Our target was an Fe-S metabolism associated domain-containing protein, with this sequence: MADQGNASTRYGSAALDQLTERLSGTPDPRKRYEYVLWLAKKLPTMPAELQTEERKVKGCVSQVFIASDLIDGRLRWQGDSDALITKGLLALLIKGLTDLTPAEVMAVDPGVIAATGLQASLTPSRANGFLNILRTMQAQAEALTTGSGSTAA

Our starting binder was a nanobody, numbered sequentially along its chain: QVQLVESGGGVVQPGRSLRLSCAASGFTGIVVDEGWYRQAPGKQRELVASIASIFGITNYADSVKGRFTISRDNSKNTMYLQMNSLKPEDTAVYYCATTVADEGGERLKTHWGQGTQVTVSS

Here is the predicted structure of the unmutated complex.
């Protein structure tokens, strides 16, 4: 049974709600950007053997890799990027989507991307990449519900 | 030029307190976070505490949670580590560090102070 977070979540997880509240409560767009840089610093380096073409996010100018694993019915994520800002955006989504079920990940409202307020601080290509990362994570979650496995994504 | 100057180290008895300071100057680019690391003889350098330059988000090593507090005085561009209830295992050289992104946001670089010795013994 999910906690009361389902009834009160705006975007599909308590972690995403907390992240968006922190970002939207910060009036200076430069400070939001600096938070993304900090998240990039904190994201662990993804092992090179996991950085395969099957795990590559399509539609991103930079290289972005995402691996997913289902542990006790809940998703764990690894990812990396050769671009610092993109790595930070990926880190934000990893933080927001960790320990969710596949169904919960698939239900995440893509409106959360706009709710972060980061679009004012990003180039159009970086903003588009942010959305594509979320869509890729959702596609990987969907594949896990059909038994296809994360390597197809 | 980038300068990080630590002060406040010394020799104290177990259970006592010390306050470390790190005065920073000469940075260009975006300061991402600041932190304290320590290295005991024969051990690898480890993170003790960090503070994001924005939002004030802090992180602590488990071994120091509840005893150490990181803070910053923006008007003095100085970071502090308040160390309470010191134990002999806290004995180490303590380094302040600041991580900056270049102006384009493409690379991270960490700058280190010279270190200050903290010794906890009776």
């Amino acid at each position: 049974m999910a906690d009361q977070g389902n009834a009160s979540t705006r975007y599909g997880s308590a972690a995403l709600d907390q992240l968006t509240e922190r970002l939207s409560g910060t009036p200076d767009p430069r400070k939001r950007y600096e938070y993304v840089l900090w998240l990039a610093k904190k994201l662990p380096t993804m092992p090179a053997e996991l950085q395969t073409e099957e795990r590559k996010v399509k539609g991103c100018v930079s290289q972005v890799f995402i691996a997913s694993d289902l542990i006790d019915g809940r998703l764990r994520w690894q990812g990396d990027s050769d671009a610092l800002i993109t790595k930070g955006l990926l880190a934000l989504l990893i933080k927001g989507l960790t320990d969710l079920t596949p169904a919960e990940v698939m239900a995440v409202d893509p409106g959360v991307i706009a709710a972060t307020g980061l679009q004012a601080s990003l180039t159009p290509s970086r903003a588009n990449g942010f959305l594509n990362i979320l869509r890729t994570m959702q596609a990987q979650a969907e594949a896990l519900t059909t038994g296809s496995g994360s390597t197809a994504a | 030029q980038v300068q990080l100057v630590e002060s406040g180290g010394g020799v104290v008895q177990p259970g006592r307190s010390l306050r470390l300071s790190c005065a920073a100057s000469g940075f260009t680019g975006i300061v991402v976070d600041e932190g304290w690391y320590r290295q005991a003889p024969g051990k690898q350098r480890e993170l003790v505490a960090s503070i994001a330059s924005i939002f004030g988000i802090t992180n602590y090593a488990d071994s120091v949670k509840g005893r150490f507090t990181i803070s910053r005085d923006n008007s003095k561009n100085t970071m502090y580590l308040q160390m309470n209830s010191l134990k002999p295992e806290d004995t180490a050289v303590y380094y302040c560090a600041t991580t900056v992104a270049d102006e384009g946001g493409e690379r991270l670089k960490t700058h280190w102070g010279q270190g200050t010795q903290v010794t906890v013994s009776s």

Every structure and binding outcome that follows was computed rather than measured.

In the first round, the binder's Ile57, in CDR2, was changed to Pro. Predicted binding to the target was reduced. The isoleucine had rested against the target's Tyr35 and Trp38, two aromatic residues on a helix, and the variant could not be placed with confidence. Proline restricts the backbone and removes its amide hydrogen, so it may have distorted the loop.

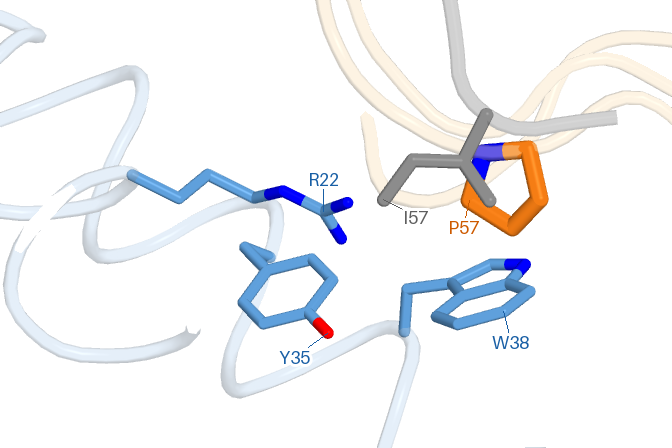
Ile57 to Pro, with the old side chain in gray, the new one in orange, and the target's Arg22, Tyr35 and Trp38 in blue. Only one of the repeated predictions is pictured each time, with dashes for its possible hydrogen bonds; the description keeps to bonds found in a majority of the models.

Round two stayed in CDR2 with Ala52 to Trp, and the binder was predicted to bind more loosely. Alanine's methyl group had sat against the target's Trp38. No reliable pose emerged afterward, plausibly because a double ring could not fit there.

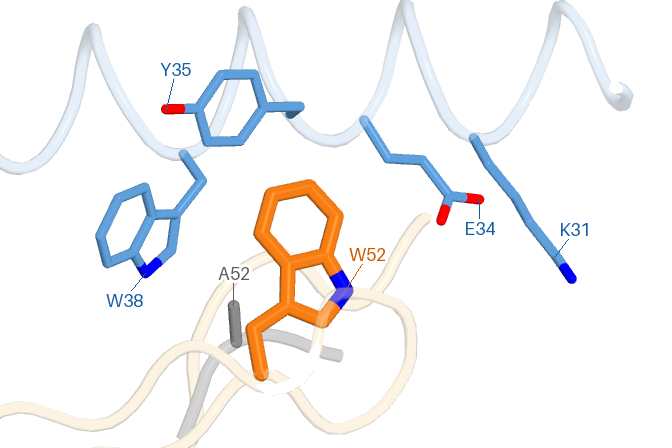
Ala52 to Trp, beside the target's Lys31, Glu34, Tyr35 and Trp38.

After Ile54 to Arg, also in CDR2, the binder showed a computed loss in affinity relative to the running best. Ile54 had touched the target's Lys31 and Tyr35. The variant's placement was uncertain, but we might suspect that a long, positive side chain was unwelcome beside a lysine.

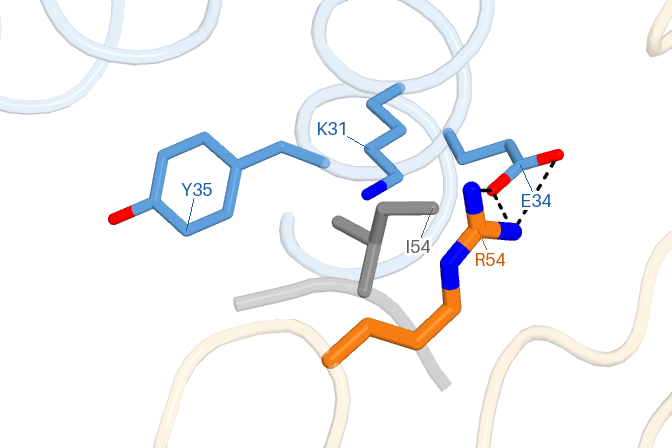
Ile54 to Arg, with the target's Lys31, Glu34 and Tyr35.

Round four took us to CDR3 with Leu108 to Val, and predicted affinity decreased. The leucine had reached both Lys41 and Leu84 of the target. Valine is also hydrophobic, but perhaps too short to span the pair, though there was no dependable pose to check.

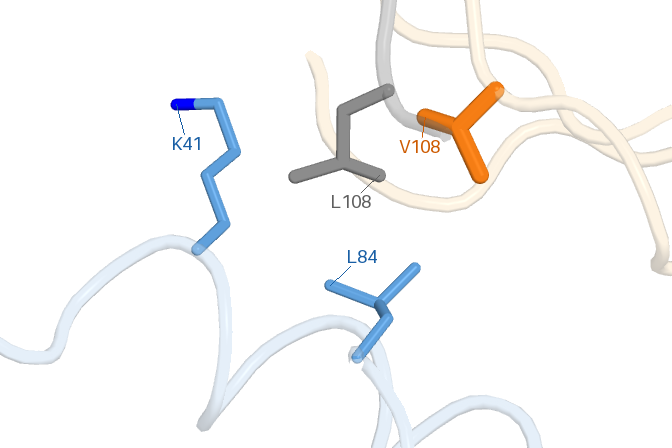
Leu108 to Val, laid onto the earlier design's pose, near the target's Lys41 and Leu84.

Next came Thr99 to Ser, in CDR3. Predicted binding improved greatly. Both residues lay against the target's Lys41, and the new contacts appeared elsewhere. The binder's Val32 now reached Lys41 too, while the backbone of its Gly105 formed hydrogen bonds with the target's Tyr33 and the backbone of Leu84. Removing a methyl group may have let the loops settle more snugly. This variant became the running best.

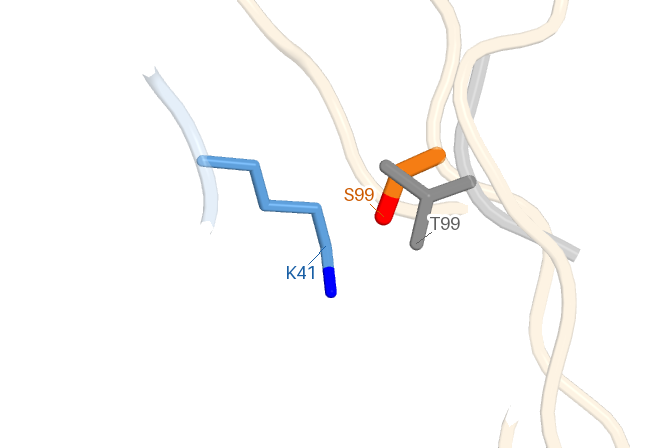
Thr99 to Ser, next to the target's Lys41.

With Ser99 carried forward, round six tried Asp33 to Gln in CDR1. The binder was expected to bind far more loosely. Asp33 had pressed against the target's Trp38 and Lys41, forming a salt bridge with the lysine. Glutamine is longer and neutral, and the variant found no convincing pose, which suggested that the charge pair was an important anchor.

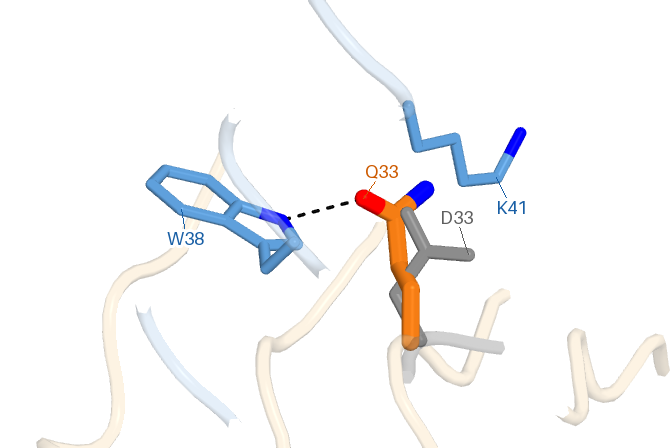
Asp33 to Gln, with the target's Trp38 and Lys41.

After Ala52 to Val in CDR2, the binder showed a large loss in modelled affinity. Valine still touched the target's Trp38. Meanwhile, the binder's Ser99 gained a hydrogen bond to the target's Lys41, and its Val32 lost contact with that lysine. Those shifts hardly explained such a drop. Taken with the tryptophan result, though, it suggested little room at position 52.

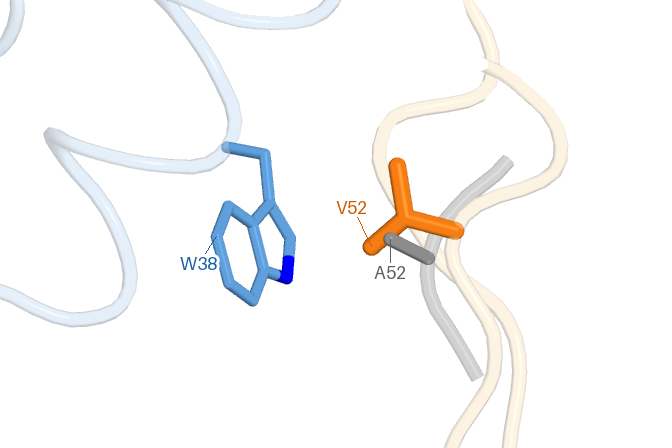
Ala52 to Val, beside the target's Trp38.

Round eight was Gly105 to Ala in CDR3, and computed affinity decreased relative to the running best. Glycine's backbone had hydrogen-bonded to the target's Tyr33 and to the backbones of Leu84 and Ile85. Alanine added packing against the target's Tyr33, Leu37 and Ile85, but kept only the bond to Ile85. The binder's neighboring Gly104 also lost its bond to Tyr33. Apparently the extra nonpolar contact did not repay the lost hydrogen bonds.

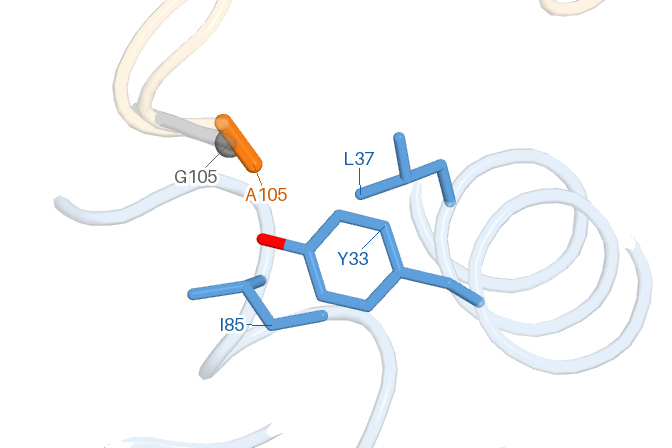
Gly105 to Ala, among the target's Tyr33, Leu37 and Ile85.

Back in CDR2, the next substitution was Phe55 to Ser. Predicted binding was sharply reduced. The phenylalanine ring had lain against the target's Arg22 and Tyr35, both good partners for an aromatic face. A small, polar serine presumably could not replace that surface, and the variant had no well-defined position on the target.

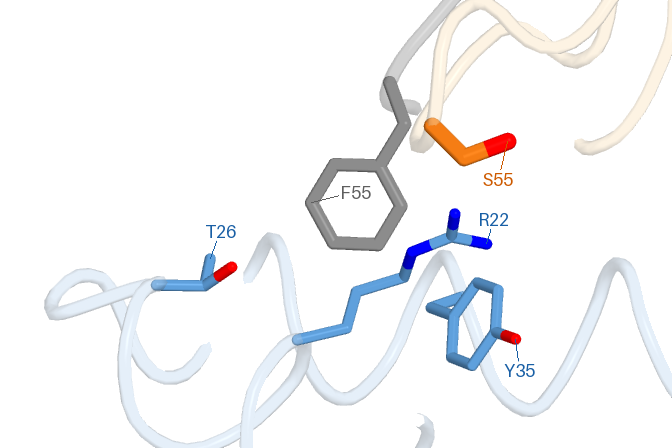
Phe55 to Ser, overlaid on the earlier design's pose, with the target's Arg22, Thr26 and Tyr35.

Round ten applied Ile57 to Pro with Ser99 now present, and the binder was predicted to bind much more loosely. In this running best, Ile57 contacted the target's Trp38, and proline did the same, so the contacts left the loss unexplained. Strain in the CDR2 backbone would fit both proline results.

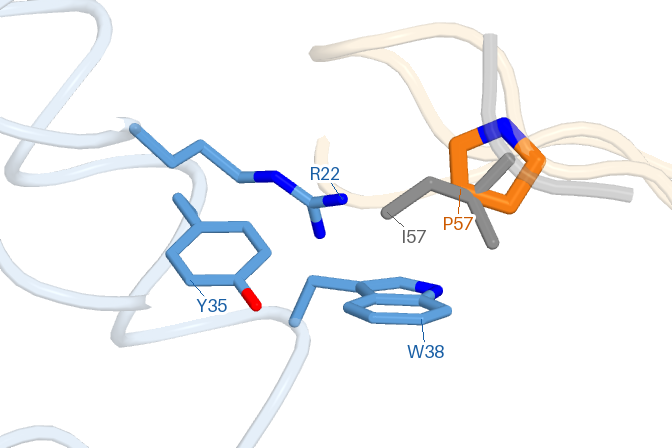
Ile57 to Pro, near the target's Arg22, Tyr35 and Trp38.

After Ile54 to Leu, the binder showed a loss in predicted affinity. Where isoleucine had met the target's Lys31 and Tyr35, leucine met Glu34 instead, and the binder's Phe55 came away from the target's Arg22. Notice that these two side chains have the same size and differ in their branching, so shape was the likely cause.

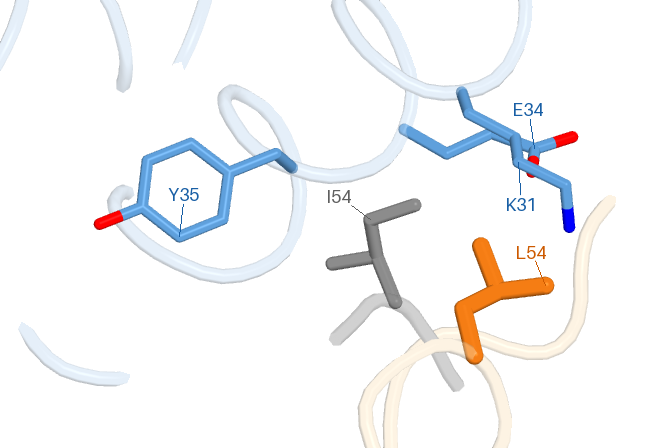
Ile54 to Leu, alongside the target's Lys31, Glu34 and Tyr35.

Round twelve was Ile54 to Ala, and modelled affinity increased. Like leucine, alanine traded the target's Lys31 for Glu34, but it held on to Tyr35, which the binder's Ile57 now touched as well. A small residue may have let CDR2 sit closer to the helix than isoleucine, leucine or arginine allowed. At the target's Lys41, the binder gained a hydrogen bond from Ser99 and lost the Val32 contact. That same exchange had accompanied Ala52 to Val, so it was a poor guide to the outcome. Ala54 joined Ser99 in the running best.

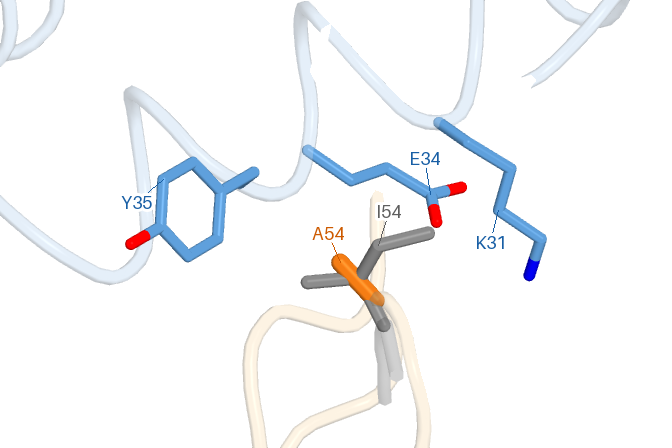
Ile54 to Ala, with the target's Lys31, Glu34 and Tyr35.

Then came Gly104 to Ala in CDR3. Predicted binding was essentially unchanged. Either residue offered a backbone hydrogen bond to the target's Arg126, which may be why the methyl group was tolerated. The binder's Gly105 lost its backbone bond to the target's Leu84 at no evident cost. The running best kept Gly104.

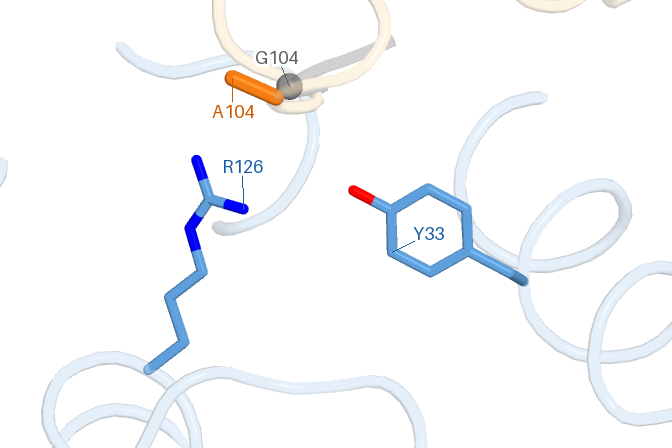
Gly104 to Ala, near the target's Tyr33 and Arg126.

After Ile57 to Leu in CDR2, the binder was expected to bind about as before. Leucine covered the target's Tyr35 and Trp38 just as isoleucine had. Unlike proline, it probably supplied a hydrophobic surface without constraining the backbone. Ile57 stayed.

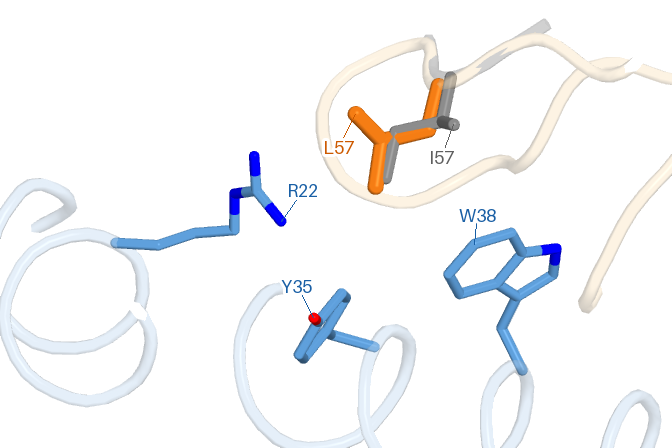
Ile57 to Leu, beside the target's Arg22, Tyr35 and Trp38.

With Glu103 to Pro in CDR3, the binder showed rough parity with the running best in computed affinity. The glutamate had only grazed the target's Arg30 and Tyr33, and proline merely brushed Tyr33. This side chain seemed to contribute little to the interface, and the substitution was not carried forward.

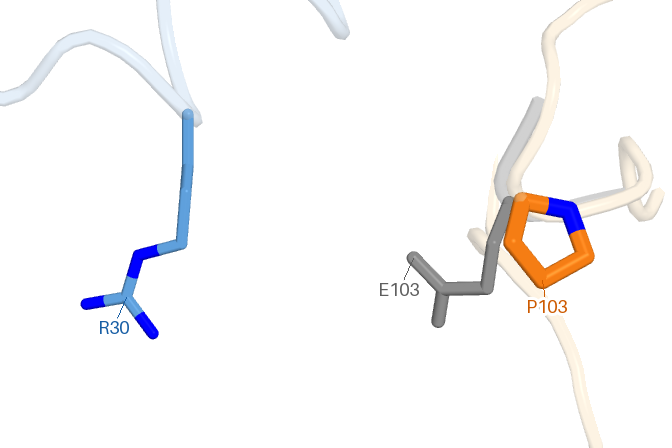
Glu103 to Pro, with the target's Arg30.

The best design overall therefore combined Thr99 to Ser with Ile54 to Ala. Its interface was modelled with confidence, and its predicted binding was far better than that of the start.

Here is its sequence: QVQLVESGGGVVQPGRSLRLSCAASGFTGIVVDEGWYRQAPGKQRELVASIASAFGITNYADSVKGRFTISRDNSKNTMYLQMNSLKPEDTAVYYCATSVADEGGERLKTHWGQGTQVTVSS

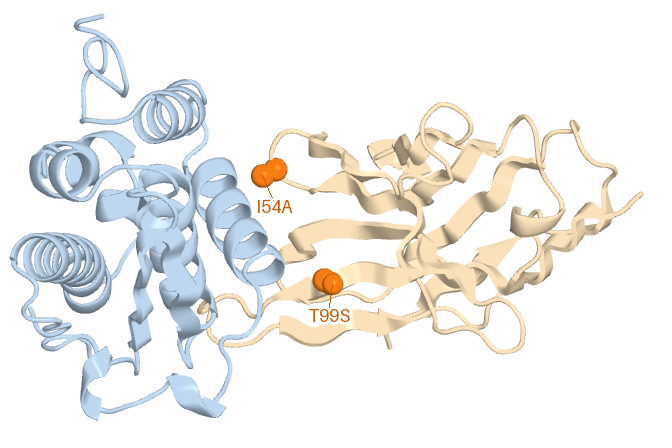
The whole final complex, with the target in pale blue, the binder in pale orange, and the substituted side chains, Ala54 and Ser99, as orange spheres.

So what did this target want from a binder? The predictions favored a close, largely hydrophobic fit along the helical face running from its Lys31 to Lys41. In CDR1, the binder's Ile30 and Val32 covered the area around the target's Leu37, though neither was varied, and a negative charge at binder position 33 paired with the target's Lys41. In CDR2, the preference was for small alanines at 52 and 54, an aromatic ring at 55 against the target's Arg22 and Tyr35, and isoleucine or leucine at 57 against its Tyr35 and Trp38.

In CDR3, the predictions favored serine at 99 beside the target's Lys41, glycine at 105 for backbone bonds to its Leu84 and Ile85, and the full reach of leucine at 108. The binder's Glu106, also never varied, formed a salt bridge with the target's Arg126, while positions 103 and 104 each tolerated the one substitution tried.

The predictions argued against bulk at binder positions 52 and 54, a side chain at 105, proline at 57, loss of the charge at 33, and trimming 55 or 108. Both predicted gains came from making a side chain smaller, but so did those last two losses, so size had to be judged position by position.